Engineer: The surface this nanobody covers is mostly strands and loops, mixing hydrophobic and acidic side chains. It belongs to the ribosomal silencing factor RsfS.

Target: MQGKALQEFVIDKIDDLKGQDIVTIDVQGKSSITDFMIICTGTSTRHVTSIAEHVEQESRAAGLMPLGIEGKSAADWVVVDLGDVIVHVMQEESRQLYELEKLWG

Starting binder: EVQLVESGGGVVQPGGSLRLSCAASGFLSPFDYLSWVRQAPGKGPEWVSRILVSGSGPYYADSVKGRFTISRDNSKNTLYLQMNSLRPEDTALYYCARWSPADQGLDSSSQGTLVTVSS

Predicted starting complex, target first:
Amino acid sequence: MQGKALQEFVIDKIDDLKGQDIVTIDVQGKSSITDFMIICTGTSTRHVTSIAEHVEQESRAAGLMPLGIEGKSAADWVVVDLGDVIVHVMQEESRQLYELEKLWG
Amino acid sequence: EVQLVESGGGVVQPGGSLRLSCAASGFLSPFDYLSWVRQAPGKGPEWVSRILVSGSGPYYADSVKGRFTISRDNSKNTLYLQMNSLRPEDTALYYCARWSPADQGLDSSSQGTLVTVSS
Repeated sequence: MQGKALQEFVIDKIDDLKGQDIVTIDVQGKSSITDFMIICTGTSTRHVTSIAEHVEQESRAAGLMPLGIEGKSAADWVVVDLGDVIVHVMQEESRQLYELEKLWG
Repeated sequence: EVQLVESGGGVVQPGGSLRLSCAASGFLSPFDYLSWVRQAPGKGPEWVSRILVSGSGPYYADSVKGRFTISRDNSKNTLYLQMNSLRPEDTALYYCARWSPADQGLDSSSQGTLVTVSS
């Protein structure tokens, strides 16, 4: 599962747990390490963790082994690395602080 | 600003091994990626491997999978690429790079370290 299909899969899994303000950024012309960033907002540390773990678990169940996950202990920003897509699940405060959409959009 | 300086290149015979090092200076976020990129003569850059600064998520190009190992020593702020079972097609200039989701820059080493695999 690659490209647009992987993006749609990830968005669907974020939506399953009501992740907010989902944005996809095409970074193929700007980065060699991934094709797309997907950013969404969770309303609490628990919500952020739940979204990230759901993406991780469902990706594994679909046969795409996640390469890594980072940030779960603090859970204000969790990264799920799926290779061609890197998912950023963030609390609103962290999302506003780092402004990834502005930087990469 | 993060500076990256690579070393460890040389001439080896096919089947040989080398370990490349990349010393980083400056602050690296645990959400940053460090990577190895290579460029063979007359070709464009080819991504080889990447890893999260934390040491999680090593990922490899198919052409090197099973032969190369990326790793990181956080106490020395150093990235490694262990290259085993080297082949002539691995001949290239190797350099390391940092990618951060928190800034737009791709920082890379300026020189690279040359690996030549020939008998």

Analyst: All structures and outcomes here are computed, not measured. Numbering runs sequentially along each chain, without an antibody scheme.

Engineer: Good or bad for binding: the binder edits Y33T and S54Q together?

Analyst: Bad, the predictions say. Y33 lies against target I33, D81 and I86 and hydrogen-bonds to D81, while S54 bonds to target E70. The variant has no reliable pose, and neither edit can be blamed alone.

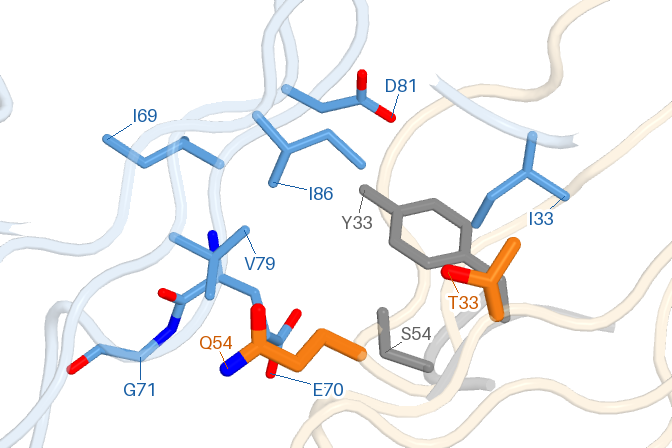
Y33T and S54Q overlaid on the earlier pose, with old side chains gray, new ones orange, and target residues, including I33, E70 and D81, blue. Only one of the repeated predictions is pictured each time, with dashes for its possible hydrogen bonds; the text counts only contacts that most of the models share.

Engineer: Would you expect F31N to loosen the binder's hold?

Analyst: Yes, it is predicted to loosen. F31 rests on target E70, G71, W77 and V79. A small polar amide probably cannot replace that hydrophobic ring, and the pose becomes uncertain.

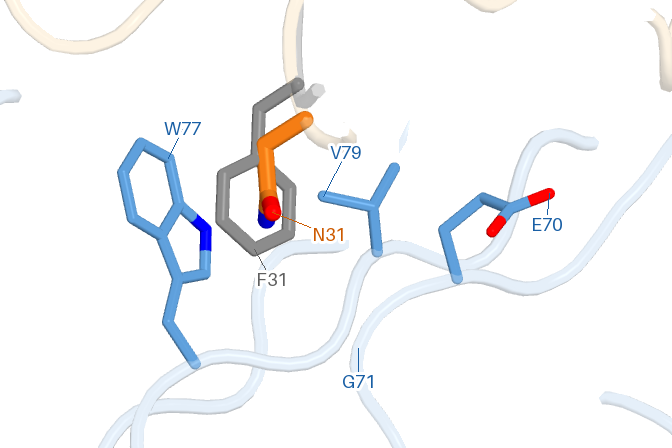
F31N beside target E70, G71, W77 and V79.

Engineer: In which direction does Y33V push binding?

Analyst: Downward, as modelled, with no dependable placement. Valine is hydrophobic too, but lacks tyrosine's reach and its hydroxyl for target D81, which may explain the loss.

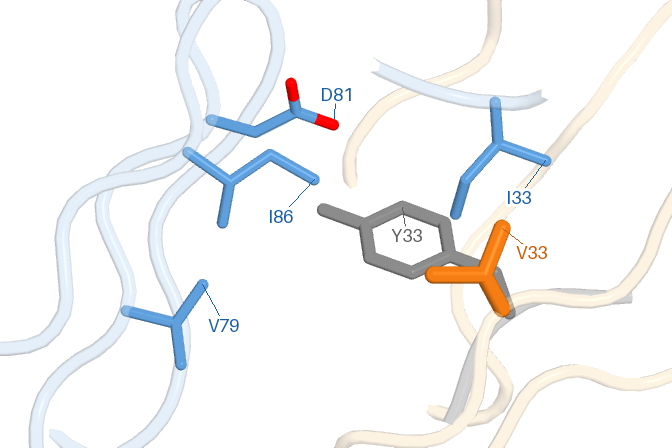
Y33V overlaid on the earlier pose, near target I33, D81 and I86.

Engineer: Is G57E good or bad?

Analyst: Bad, by prediction. G57 shares a backbone hydrogen bond with target L67, whereas the variant cannot be placed reliably. Glutamate's charge may be unwelcome near target D81.

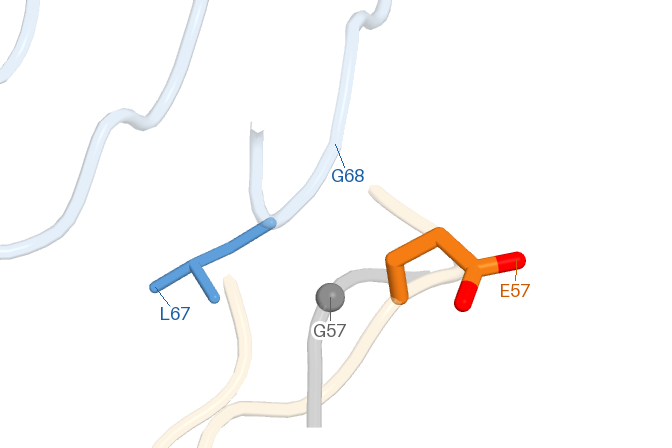
G57E beside target L67 and G68.

Engineer: Would Q104L loosen the hold?

Analyst: No, the computed hold is about the same. Leucine still touches target L103 but loses the hydrogen bond to its backbone and the contact with target W104, so those seem dispensable.

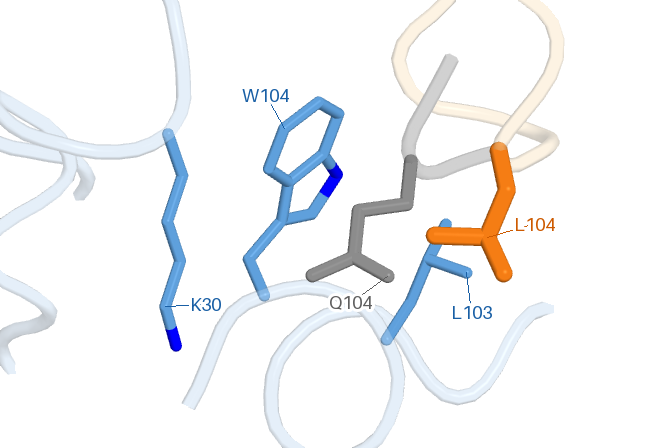
Q104L with target K30, L103 and W104.

Engineer: Which way does P30T push binding?

Analyst: Nowhere; the prediction stays put. Proline and threonine both merely graze target E70.

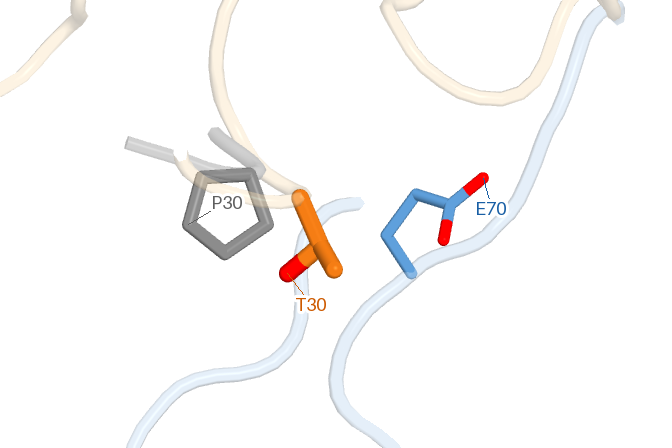
P30T near target E70.

Engineer: Good or bad: Y59F?

Analyst: Bad for predicted binding. Y59 leans on target L67 and G83, and removing its hydroxyl leaves no trustworthy pose. That hydroxyl shows no bond to the target, so the contacts don't explain this.

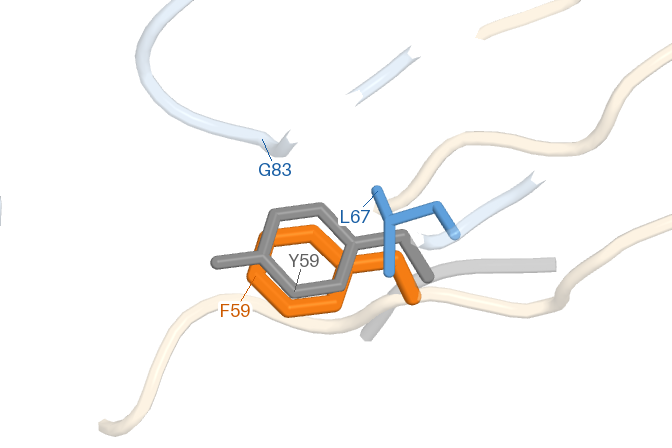
Y59F beside target L67 and G83.

Engineer: Would you expect D103F to weaken the grip?

Analyst: No, the modelled grip hardly changes. Like aspartate, the ring only skims target L103 and W104.

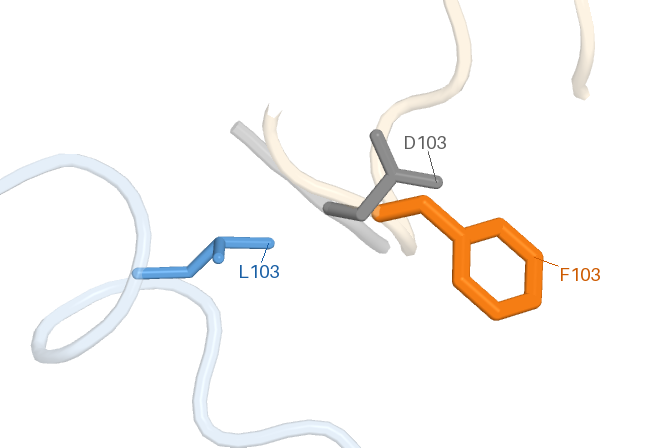
D103F near target L103.

Engineer: Where do A102G and D103S together take binding?

Analyst: Nowhere much, in the prediction. Binder 102 trades packing against target Y98 for glancing contact with target L100 and L103, while binder 103 stays peripheral.

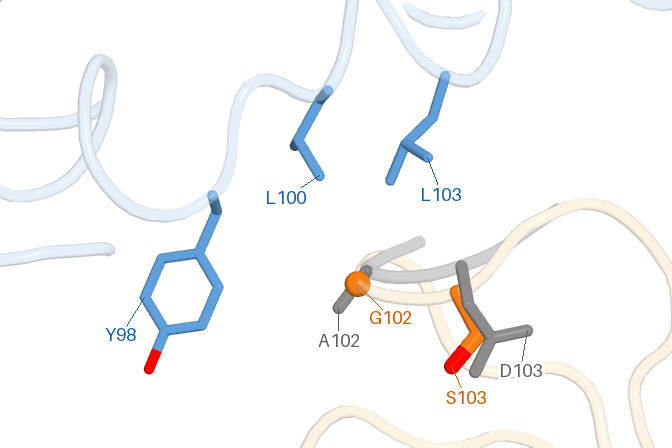
A102G and D103S with target Y98, L100 and L103.

Engineer: Is D103L good or bad?

Analyst: Neither, as computed. Leucine also just brushes target L103 and W104, apparently burying little. The starting binder remains the best design so far.

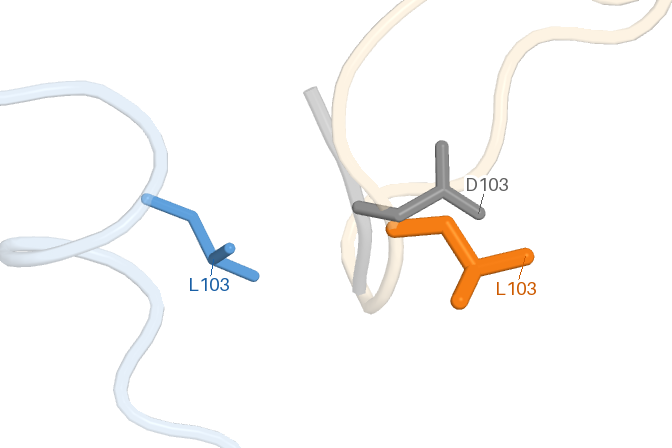
D103L near target L103.

Engineer: Would G57I loosen the hold?

Analyst: No, it is predicted to tighten it, and the edit is carried forward. The backbone bond to target L67 gives way to packing against target L67, G68 and D81. The pose shifts, costing binder S54 its bond to target E70, and binder Y33 and Y59 their packing against target D81 and G83, respectively. Hydrophobic burial, which glutamate supplies poorly, plausibly outweighs those losses.

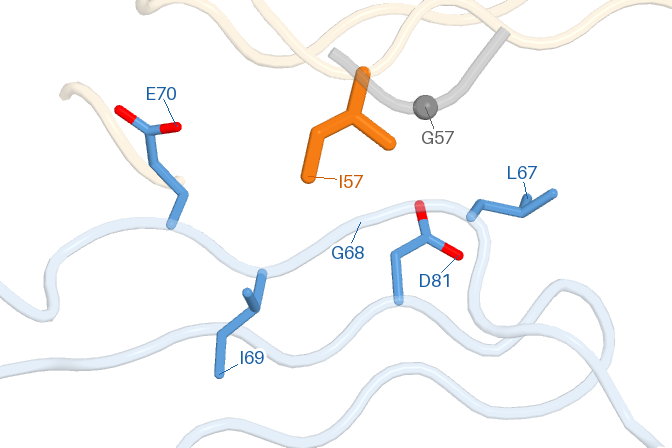
G57I among target L67, G68 and D81.

Engineer: In which direction does adding A102E push binding?

Analyst: Upward, by prediction, so it joins the best design so far. Alanine touches target Y98; glutamate instead lies against target I39 and forms a salt bridge with R95, which seems to outweigh the like charge of nearby target E99. Binder S29 also gains contact with target W77, and binder R50 with target I86.

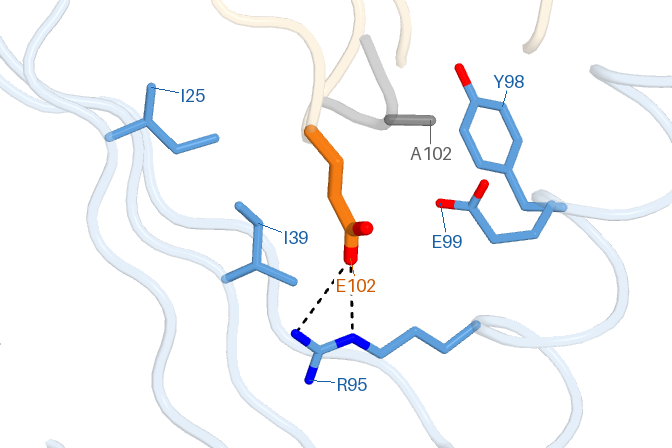
A102E among target I39, R95, Y98 and E99.

Engineer: Good or bad: V53A with D103S?

Analyst: Good, as modelled, and both are kept. Binder 53 has no lasting target contact either way. Binder 103, by now salt-bridged to target K102, gives that up and grazes target I25 and V27. Meanwhile, target K102 gains a backbone hydrogen bond with binder E1 and packing with binder F27. Freeing that lysine may help, but this trial cannot separate the edits.

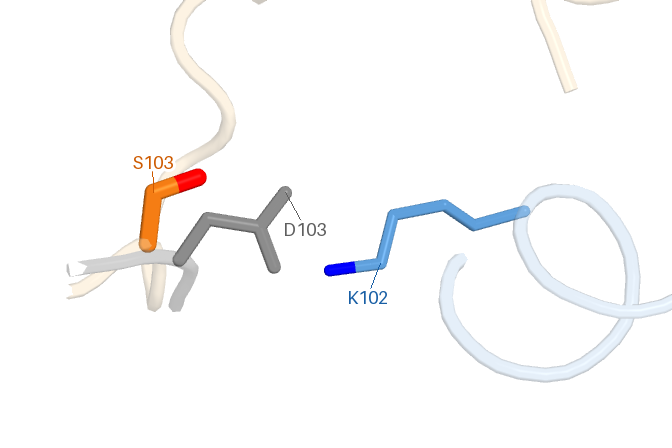
D103S beside target K102.

Engineer: Would you expect Y33I to loosen the hold?

Analyst: Yes, the predicted hold loosens greatly. Tyrosine contacts target I33 and I86 and bonds to D81; isoleucine yields no reliable pose. As with valine, hydrophobicity alone seems insufficient.

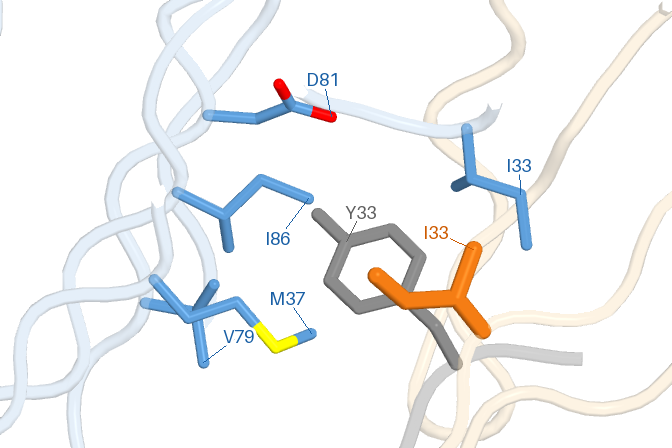
Y33I among target I33, D81 and I86.

Engineer: Which way do S29N and S100N together push binding?

Analyst: Sharply downward, as computed. Binder 29 keeps target W77 but loses Y98. Binder 100 loses its packing against target Y98 and K102 and its hydrogen bond to K102. The pose shifts, breaking binder E1's bond to target K102 and binder F27's contacts with target Y98 and E101. New contacts with target K30, S31 and I33 do not compensate. Asparagine may be too large at either position.

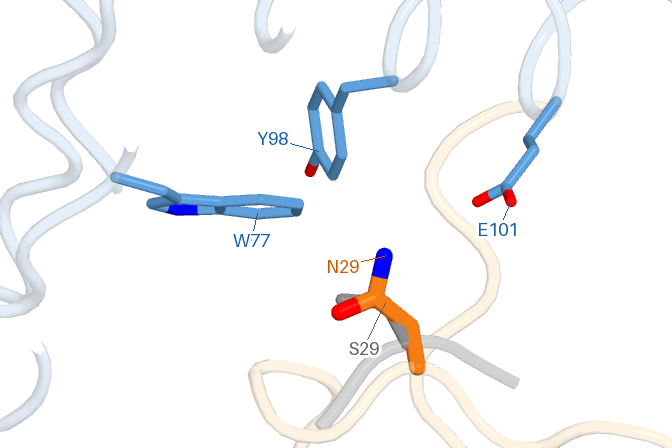
S29N near target W77, Y98 and E101.

Engineer: Is I57H good or bad?

Analyst: Bad, the predictions say. Histidine keeps target G68 and D81 but exchanges L67 for I69. A flat, polar ring probably suits that leucine less than isoleucine does.

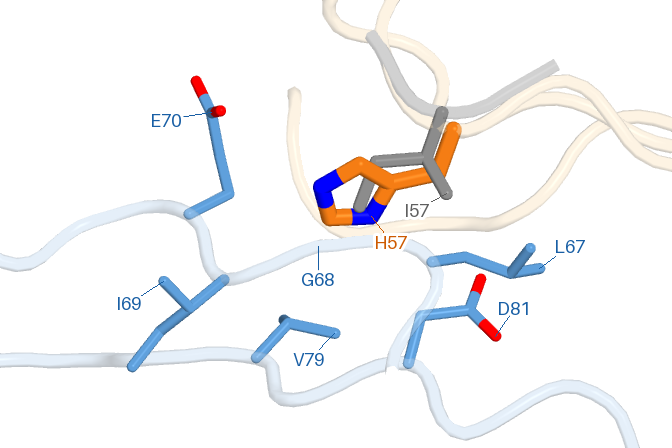
I57H among target L67, G68, I69 and D81.

Engineer: Would S103P weaken the grip?

Analyst: Yes, severely, as modelled. Serine grazes target I25 and V27, and proline grazes target E99 and K102. Elsewhere, binder E1 loses its bond to target K102, and binder D32 its bond and packing with target Y98. Proline's rigid backbone may reshape the loop, since other substitutions here are tolerated in earlier designs.

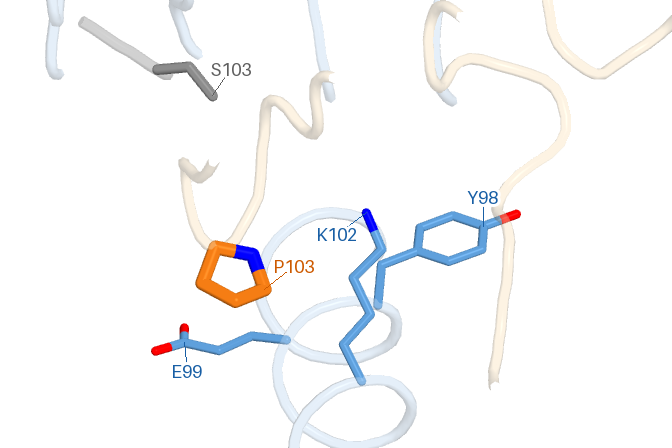
S103P near target Y98, E99 and K102, with the old binder overlaid on the new pose.

Engineer: In which direction does E102S push binding?

Analyst: Nowhere; predicted binding stays about level, and E102 is retained. Serine gives up target I39 and the R95 salt bridge, but touches target Y98 and E99 and hydrogen-bonds to E99 and K102. Binder P101 picks up target I39, and binder S100 swaps packing for a hydrogen bond with target Y98. These bonds, with less charge repulsion, plausibly compensate.

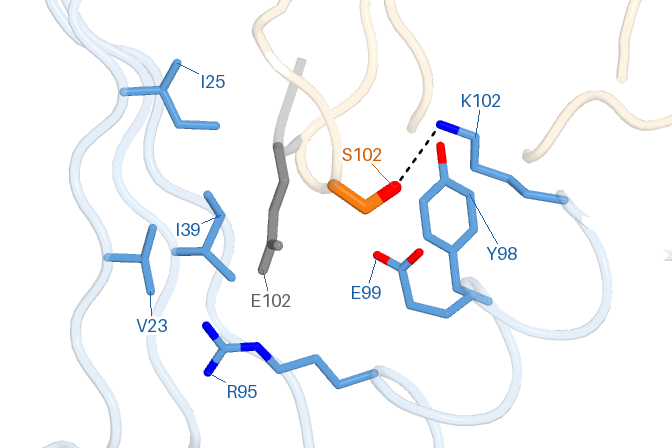
E102S among target I39, R95, Y98, E99 and K102.

Engineer: Which design is best overall?

Analyst: The one carrying V53A, G57I, A102E and D103S. It is predicted to bind far better than the start, with a confidently modelled interface.

Final binder: EVQLVESGGGVVQPGGSLRLSCAASGFLSPFDYLSWVRQAPGKGPEWVSRILASGSIPYYADSVKGRFTISRDNSKNTLYLQMNSLRPEDTALYYCARWSPESQGLDSSSQGTLVTVSS

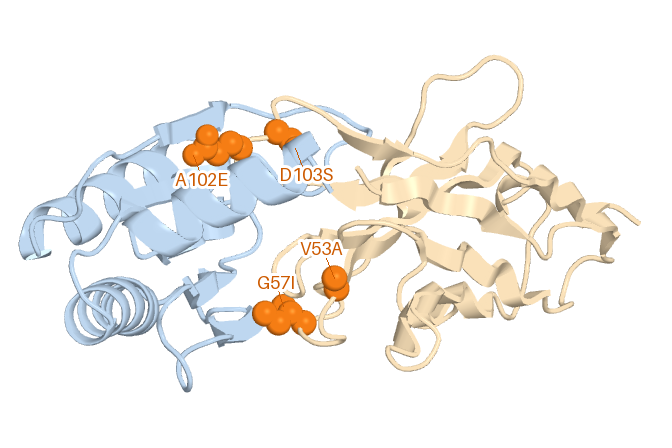
The final complex, with the target pale blue, the binder pale orange, and side chains that differ from the start as orange spheres.

Engineer: What does this target want from a binder?

Analyst: The predictions favor aromatic rings on its strands: binder F31 against target W77 and V79, tyrosine at 33 reaching target I86 and D81, and tyrosine at 59 beside target L67. They also favor hydrophobic isoleucine at 57, against that same leucine. Binder R50 pairs with target D81, while binder W47, W99 and P101 add packing, though no trial tests these four.

Along the target's helix, they favor a polar partner at binder 102, either glutamate for target R95 or serine for target E99 and K102. Binder F27, S29, D32 and S100 surround target Y98.

They disfavor smaller branched residues at binder 33, asparagine at 31, glutamate or histidine at 57, phenylalanine at 59, paired asparagines at 29 and 100, and proline at the otherwise tolerant 103.